# A minibinder against a Spongiibacter metal-binding protein

An arginine near the C-terminus marked the binding site on the target, a metal-binding protein from Spongiibacter. Its side chain offered a positive charge, hydrogen-bond donors and a flat face for packing.

Target sequence: MTRLPRFLVALLCLWAANTSLAETTSMTVYKSPTCGCCTAWAEHINRAGVATELHNRQDMHTIKTQLGIPNELQSCHTGTIDGYVFEGHVPAATIERFLAAPPEGAYGLSVPGMPIGSPGMEMGERLDPYAVILLSKDGQHRVYERITELQP

Starting minibinder, 71 residues: DEYEELYRQVMAQARKHLPKDEVDEMERMFNESPENLWPQRQMDEDGNPYFLVIMEKDGELLVVKIPIDPQ

The two are predicted to dock like this:
């Protein structure tokens, strides 16, 4: 005579305990292997409470083309989170506002180039004011925000 | 001052590298809305200097990269 029935209850409880599916979303950051300001930007994002995964790539042009980033709006690195693109030195506070209420038809934001004083490009208290550009699926990109103060 | 000097340098390079109608538009936008035009010195991936000029007029974005000639 085999004693089997009490083990089946324990197995059912184990299956029920495995339903926690809360996924922690992190920013994926594509950068060239030698980009120091890209790493500094990722640290700024981390300080705002967003995890980052840095991916060193040799094919940055291919990545930016596949993500639809116009040549004139490109920077040194490309971040992605929640299906949105964040090109270059976009402030974390700006990213948070964008993700909380994405404009219709937007696919991301860009800070073209490497403006002095932008996150990851800090040089003391110096700031060259810069624009954050809204990337729109209809190709009509526009200024999303003007940055005139250093971003924590 | 530093902003007016930067503007002069930008326009000098723009006159060398851009069509006259684009130069005239940049000059007009600077005179009418200087707060919406922030030229910046940048370096490309090869270390070549350029000016980046971002302007918005009537909901249209104009982004111009202007080479900086060697001195």
């Amino acid at each position: 005579m085999t004693r089997l029935p009490r083990f089946l209850v324990a197995l059912l409880c184990l299956w029920a305990a495995n339903t926690s599916l809360a996924e922690t979303t992190s920013m994926t950051v594509y950068k060239s292997p030698t980009c120091g300001c890209c790493t500094a930007w990722a640290e700024h994002i981390n300080r705002a409470g967003v995890a980052t995964e840095l991916h060193n790539r040799q094919d940055m042009h291919t990545i930016k083309t596949q993500l639809g980033i116009p040549n004139e709006l490109q920077s040194c690195h490309t971040g992605t989170i929640d299906g949105y693109v964040f090109e270059g030195h976009v402030p974390a506070a700006t990213i948070e506002r964008f993700l909380a209420a994405p404009p219709e038809g937007a696919y991301g934001l860009s800070v073209p180039g490497m403006p002095i004083g932008s996150p990851g490009m800090e040089m003391g208290e110096r700031l060259d004011p810069y624009a954050v550009i809204l990337l729109s699926k209809d190709g009509q990109h526009r200024v999303y925000e003007r940055i005139t103060e250093l971003q924590p | 001052d530093e902003y007016e000097e930067l503007y002069r340098q930008v326009m000098a390079q723009a006159r060398k590298h851009l069509p006259k109608d684009e130069v005239d538009e940049m000059e007009r936008m600077f005179n009418e809305s200087p707060e919406n035009l922030w030229p910046q010195r940048q370096m490309d991936e090869d270390g070549n200097p350029y000016f980046l000029v971002i302007m918005e007029k009537d909901g249209e974005l104009l982004v111009v990269k202007i080479p900086i000639d060697p001195q």

All structures and outcomes here came from computational prediction, and none from a laboratory measurement.

The starting binder met the target mainly through three strands. The first carried W38, Q40 and Q42, the second L52, I54 and E56, and the third L61, V63 and K65, while N36 in a binder loop hydrogen-bonded to the arginine, target R146. Each trial made substitutions in the working design, the best binder up to that point, and was compared with it.

## The three-stranded face

Trial 1 made Y50->F/L52->M/L61->S/K65->E. Binder L52 had rested on target P112, L61 on target I133 and H141, and K65 on target E72; Y50 had no regular partner. The set was predicted to destabilize the complex severely, and no reliable binding arrangement emerged. Serine may have given up hydrophobic packing, while glutamate may have been repelled by target E72.

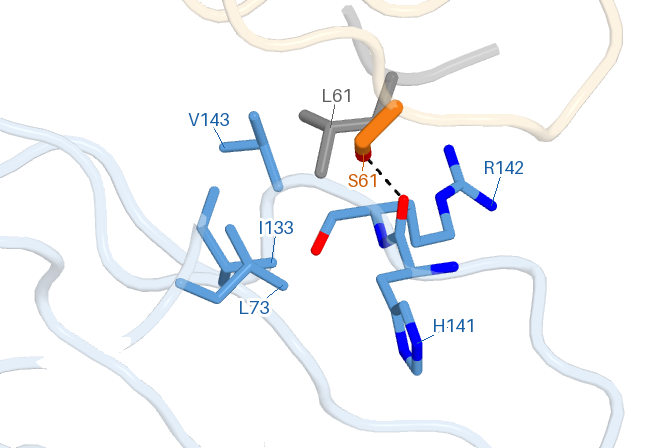
L61->S near target I133 and H141, with the old side chain gray, the new one orange and target residues blue. The close-ups each come from a single predicted structure, whose polar contacts are dashed; only those that persist from model to model count as bonds in the text.

In trial 2, W38->Y/Q40->N replaced a tryptophan lying against target P129, Y130 and R146 and a glutamine against target P115. Predicted stability was essentially unchanged, and the starting design was retained. Tyrosine touched target Y130, A131, V143 and R146, and asparagine touched target P115 and D128. The new contacts perhaps offset the loss of packing on target P129.

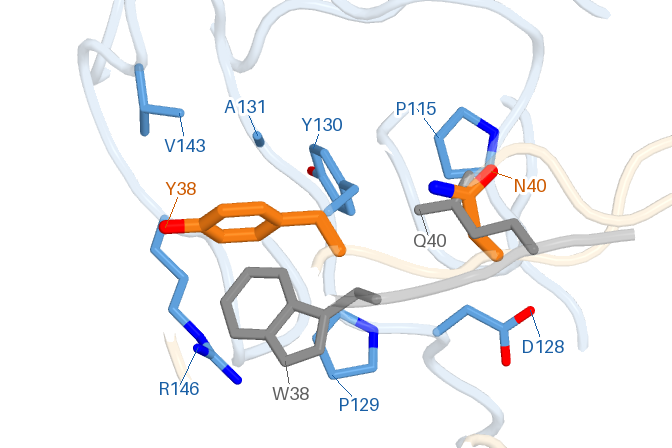
W38->Y/Q40->N among target P115, D128, P129, Y130 and R146.

Trial 3 introduced M43->E/E56->R. The methionine had grazed target M114, and the glutamate had packed against target V143 and hydrogen-bonded to its backbone. A large destabilization was predicted, with the binder's placement uncertain. Arginine at position 56 plausibly clashed in charge with target R142 and R146, although M43->E could also have contributed.

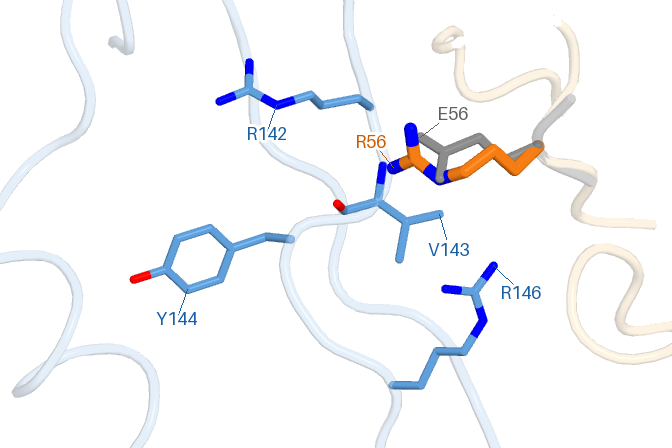
E56->R, overlaid on the earlier pose, near target R142, V143 and R146.

Trial 4 combined N36->L/Q42->R/L52->G/V63->A. Binder N36 had hydrogen-bonded to target R146, Q42 had contacted target G113 and M114, and L52 and V63 had touched target P112 and E72, respectively. The combination was predicted to destabilize the complex greatly. No dependable model of the interface resulted, possibly because hydrogen bonding and packing were disturbed together.

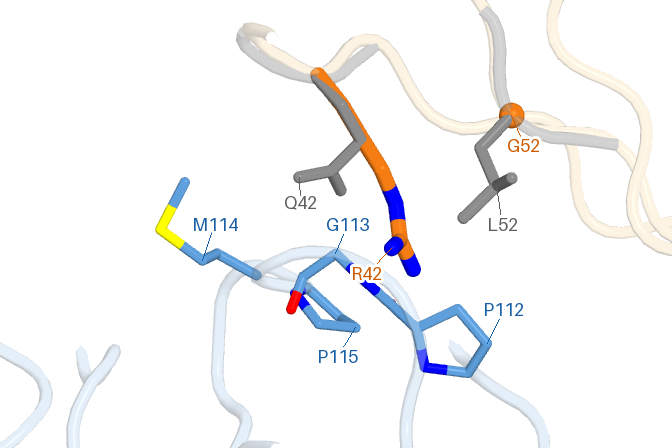
Q42->R/L52->G, overlaid on the earlier pose, beside target P112, G113 and M114.

In trial 5, E35->M/E56->D changed a loop residue that brushed target R146 and the glutamate bonded to the backbone of target V143. The pair was predicted to destabilize the complex and was dropped. Methionine packed against target R146, but aspartate made no lasting contact, suggesting that the shorter acid could not reach the target in this background.

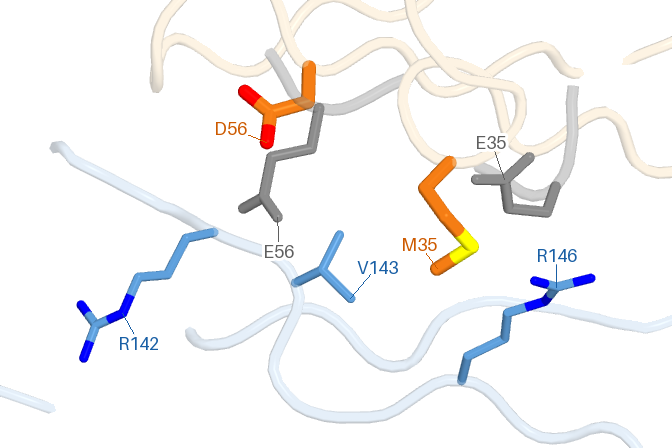
E35->M/E56->D near target R142, V143 and R146.

## The first strand and the helices

Trial 6 made Q9->R/K20->E/Q40->N/R41->V. Of these binder residues, only Q40 had consistently touched the target, at P115. The substitutions were predicted to stabilize the complex, and all entered the working design. N40 kept that packing and hydrogen-bonded to the backbone of target P112 and M114, V41 grazed target M114, and R9 and E20 stayed clear of the interface. Elsewhere, binder E2 gained a salt bridge to target R126. The shorter amide probably suited the target loop's backbone, though it had not formed these bonds in trial 2 and could not be credited alone.

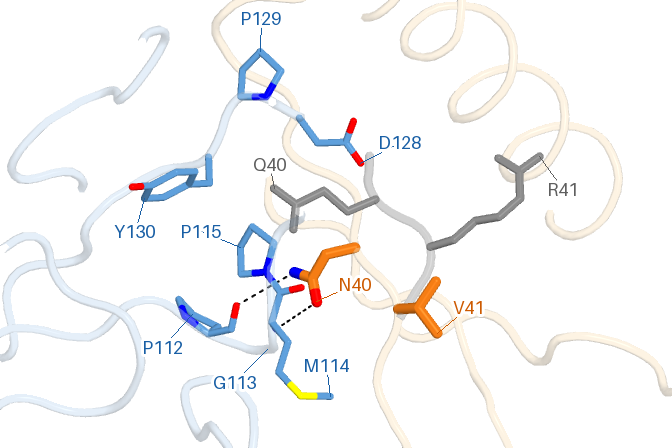
Q40->N/R41->V beside target P112, G113, M114 and P115.

Trial 7, L37->I/P39->A, altered the residues flanking binder W38, neither in steady contact with the target. The prediction was a more stable complex, so both substitutions were carried forward. The new residues also lacked target partners, but binder Y3 gained packing against target D128. Isoleucine favors strands, and replacing proline restores a backbone NH, so a more regular strand may have helped indirectly.

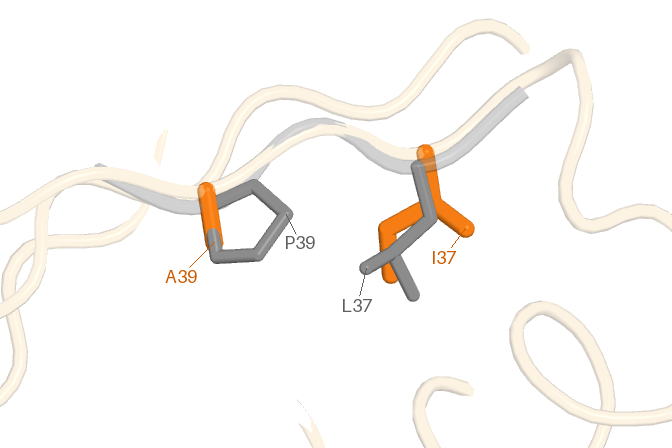
L37->I/P39->A, with no target residue close enough to be drawn.

In trial 8, Y3->M/L61->H replaced the tyrosine lying on target D128 and P129 and the leucine lying on target I133 and H141. This was predicted to destabilize the complex strongly, and the binder could not be placed with confidence. Losing the helix's aromatic ring, adding polarity beside target I133, or both might have been responsible.

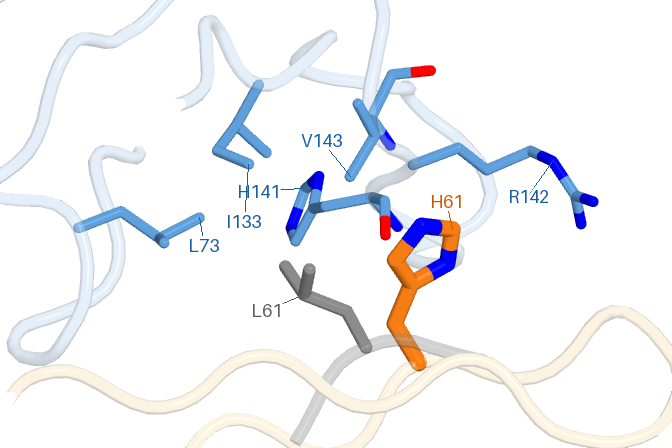
Binder L61->H near target L73, I133 and H141.

Trial 9 tested N40->K/K65->M. The asparagine had bonded to the backbone of target P112 and M114, and the lysine had leaned on target E72. Predicted stability fell sharply, with no well-defined binding mode. A long lysine at position 40 seemed unlikely to reproduce the compact amide's bonds, and methionine removed a positive charge beside a target acid.

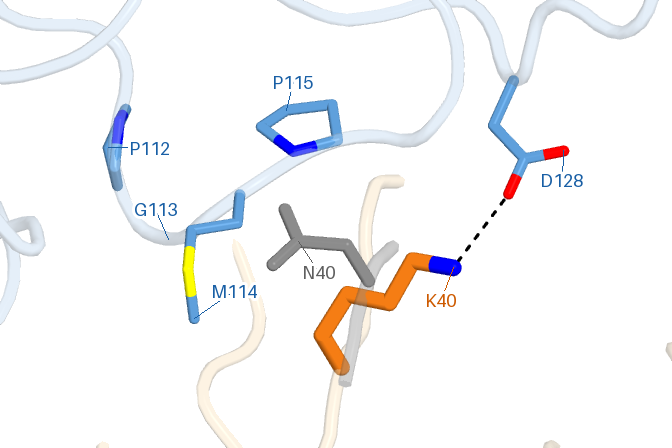
N40->K near target P112, M114, P115 and D128.

Trial 10 paired W38->Y/P70->A. The tryptophan had spanned target P129, Y130, A131, V143 and R146, whereas the proline had no steady contact. The pair was predicted to destabilize the complex greatly. Tyrosine hydrogen-bonded to target R146 but no longer covered target P129 or V143. The smaller ring was the likelier cause, although its tolerance alongside Q40->N in trial 2 suggested that the cost depended on context.

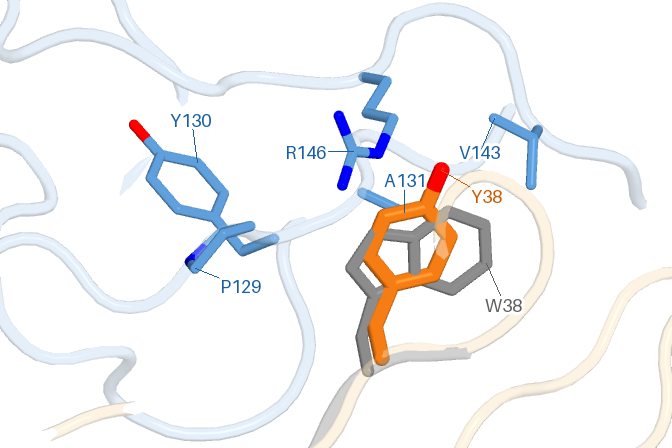
W38->Y against target P129, Y130, A131, V143 and R146.

## The second and third strands

Trial 11 made I37->L/E56->V/V63->I/K65->R. Binder E56 had packed against target V143 and formed a salt bridge with target R146, V63 and K65 had touched target E72, and I37 had no partner. A much less stable complex was predicted. The binder shifted, with I63 reaching target L73 and R65 bonding to the backbone of target N71. However, V56 made no steady contact, and binder E2 and Y3 lost packing on target R126 and D128. Removing the acid may have released an anchor.

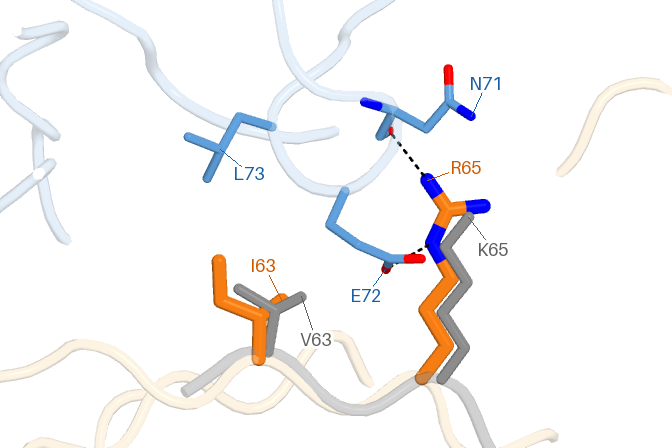
V63->I/K65->R beside target N71, E72 and L73.

In trial 12, L6->S/L61->A shortened a leucine that skimmed target D128 and another seated on target I133 and H141. The change was predicted to destabilize the complex markedly. S6 lost contact, while A61 touched target I133 and R142 and made a backbone hydrogen bond with target H141. Binder E2 and Y3 lost their packing, so a disturbed helix may have mattered as well as the smaller side chain at 61.

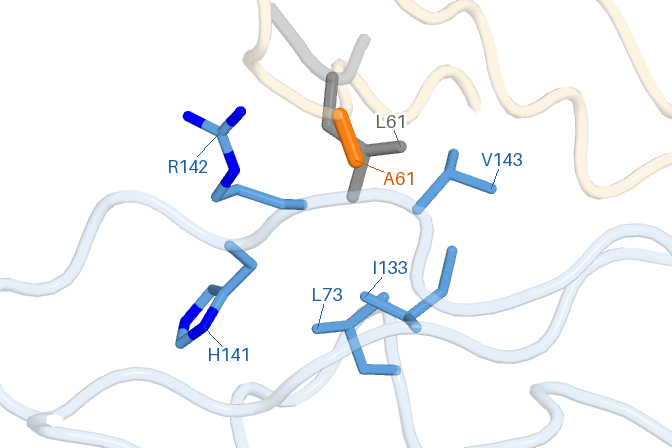
L61->A near target I133, H141 and R142.

Trial 13 introduced Y3->V/E35->D/E56->L/V63->M. The tyrosine had covered target D128 and P129, and the valine target E72. Both glutamates had engaged target R146, E35 by a backbone hydrogen bond and E56 by a salt bridge. Severe destabilization was predicted, and the binding geometry was unresolved. Loss of the ring and of the charge at 56 were plausible causes that could not be separated.

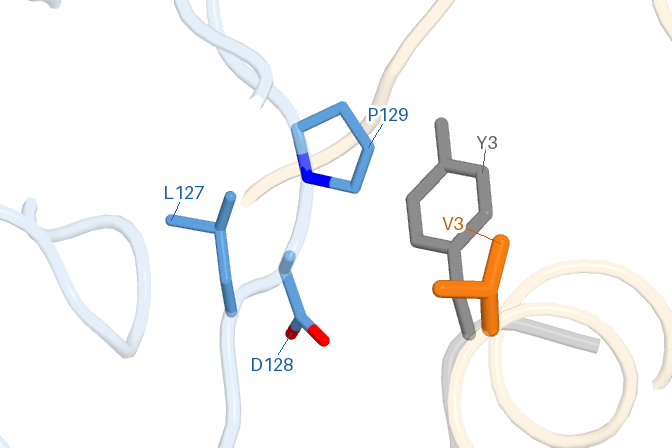
Y3->V, overlaid on the earlier pose, near target L127, D128 and P129.

Trial 14 combined Y3->V/Q42->I/E56->I/L61->M. Binder Y3 and E56 had the contacts just described, Q42 had bonded to the backbone of target Q74, and L61 had lain on target I133 and H141. Together the substitutions were predicted to destabilize the complex heavily. The binder moved: M61 met target L73, I42 kept only packing on target G113, and V3 and I56 merely grazed the target. Despite new bonds elsewhere, binder N36 and N40 lost theirs to target R146 and M114, respectively. The replaced polar side chains may have helped hold the strands in position.

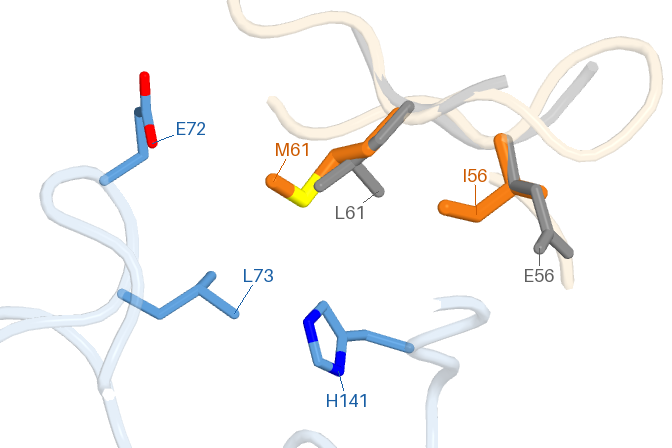
E56->I/L61->M near target E72, L73 and H141, with the old binder overlaid on the new pose.

In trial 15, E56->D/I68->Y changed the glutamate contacting target V143 and R146 and a loop residue with no target partner. The pair was predicted to stabilize the complex and joined the working design. Unlike in trial 5, aspartate packed against target V143 and formed a salt bridge with target R146; Y68 made no steady contact. Farther away, binder V41 gained a backbone hydrogen bond with target M114, and M43 packed against that residue. The first strand may have seated better, but the contacts did not reveal which substitution was responsible.

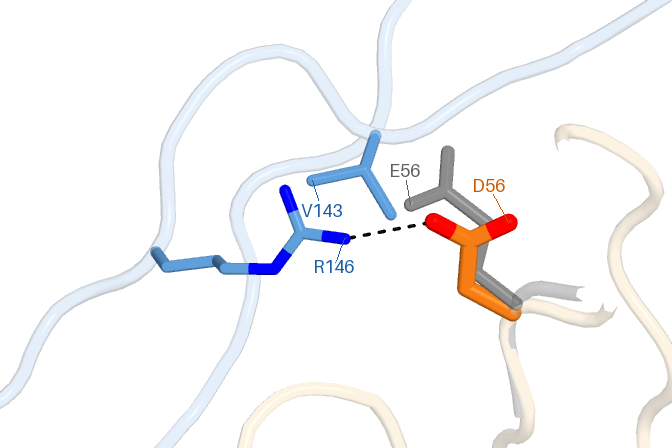
E56->D beside target V143 and R146.

## Around the target's proline-containing loops

Trial 16 tested W38->Y/L61->Q. The tryptophan had covered the patch around target P129 and Y130, and the leucine had touched target I133, H141 and R142. Computed stability dropped steeply, leaving no trustworthy interface to inspect. A smaller ring and a polar amide probably weakened separate areas of hydrophobic packing.

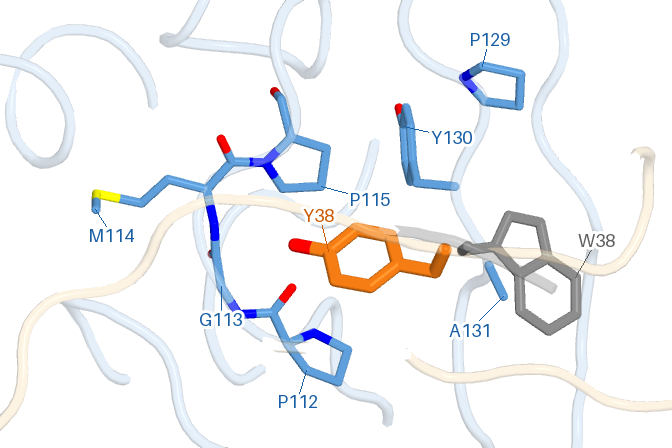
W38->Y, overlaid on the earlier pose, near target P129, Y130 and A131.

Trial 17 made V41->I/M43->I, at residues that met target M114 through a backbone hydrogen bond and through packing, respectively. The substitutions were predicted neither to stabilize nor to destabilize the complex appreciably, and were not kept. Both contacts persisted, presumably because the bond needed no particular side chain and isoleucine supplied comparable nonpolar surface.

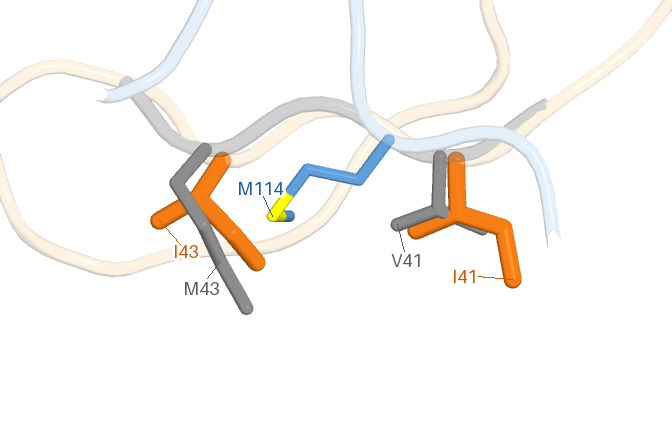
V41->I/M43->I beside target M114.

In trial 18, Y3->F/L6->I altered the tyrosine on target D128 and P129 and a leucine lightly touching target R126 and D128. The predicted result was a large destabilization. Phenylalanine kept only the contact with target P129, and isoleucine skimmed target D128. The tyrosine hydroxyl may have mattered, or a β-branched residue may have strained the helix, but these modest contact changes did not fully explain the loss.

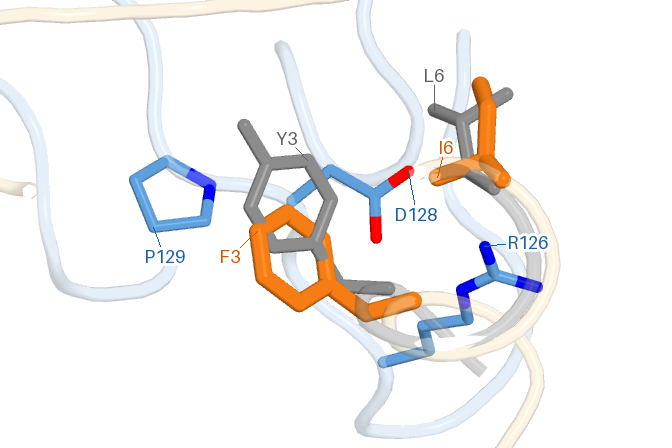
Y3->F/L6->I near target R126, D128 and P129.

Trial 19, W38->V/L52->E, replaced the tryptophan spanning target P129, Y130, A131, V143 and R146 and the leucine on target P112. It was predicted to destabilize the complex greatly. In a shifted pose, valine missed target P129 and V143, and glutamate scarcely reached target P112. Binder Y3 and Q42 found new hydrogen bonds, but E2 lost its salt bridge to target R126. Reduced hydrophobic coverage probably let the binder slide.

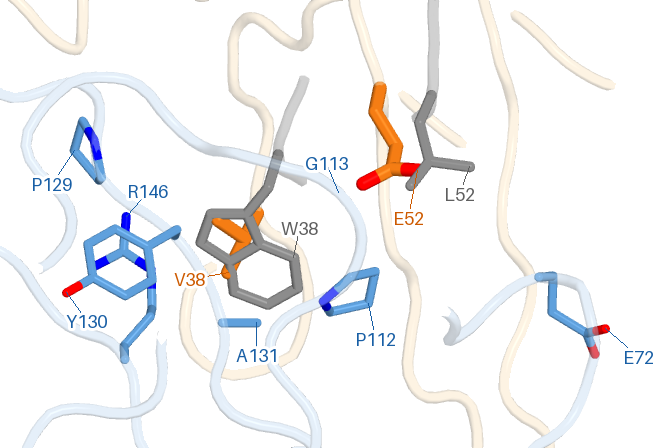
W38->V/L52->E near target P112, P129, Y130 and R146.

## The interface as a whole

The best design was the one from trial 15, predicted to form a far more stable complex than the starting binder. It carried Q9->R/K20->E/L37->I/P39->A/Q40->N/R41->V/E56->D/I68->Y.

Final sequence: DEYEELYRRVMAQARKHLPEDEVDEMERMFNESPENIWANVQMDEDGNPYFLVIMDKDGELLVVKIPYDPQ

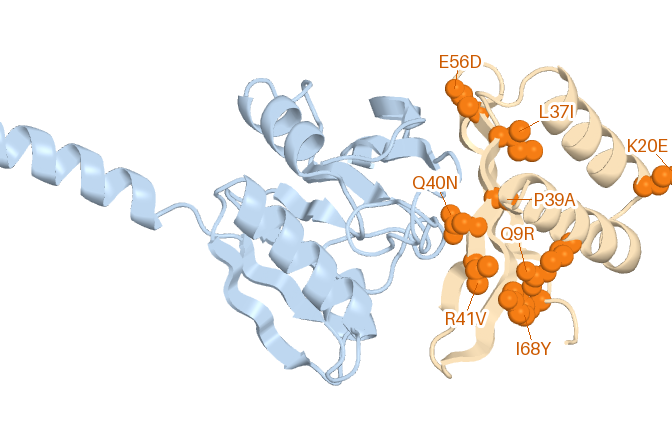
The final complex, with the target pale blue, the binder pale orange and side chains that differ from the start as orange spheres.

Because every trial combined substitutions, preferences at single positions remained inferences. The predictions favored a broad aromatic side chain, tryptophan, at binder position 38 over target P129 and Y130, with leucine at 52 on target P112 and leucine at 61 on target I133 and H141. Along the target loop from P112 to P115, they favored a short amide at 40 for backbone hydrogen bonds, glutamine at 42, and nonpolar residues at 41 and 43, where isoleucine was tolerated.

Target R146 was best matched by an acid at binder position 56, with aspartate favored only in the background where it kept contact. On the binder's first helix, glutamate at 2 and tyrosine at 3 complemented target R126, D128 and P129, while strand-compatible residues at 37 and 39 appeared to help without touching the target. The predictions disfavored designs that removed the acid at 56, replaced Y3, L52 or L61, put lysine at 40, or shrank W38 once its neighbors had been reshaped.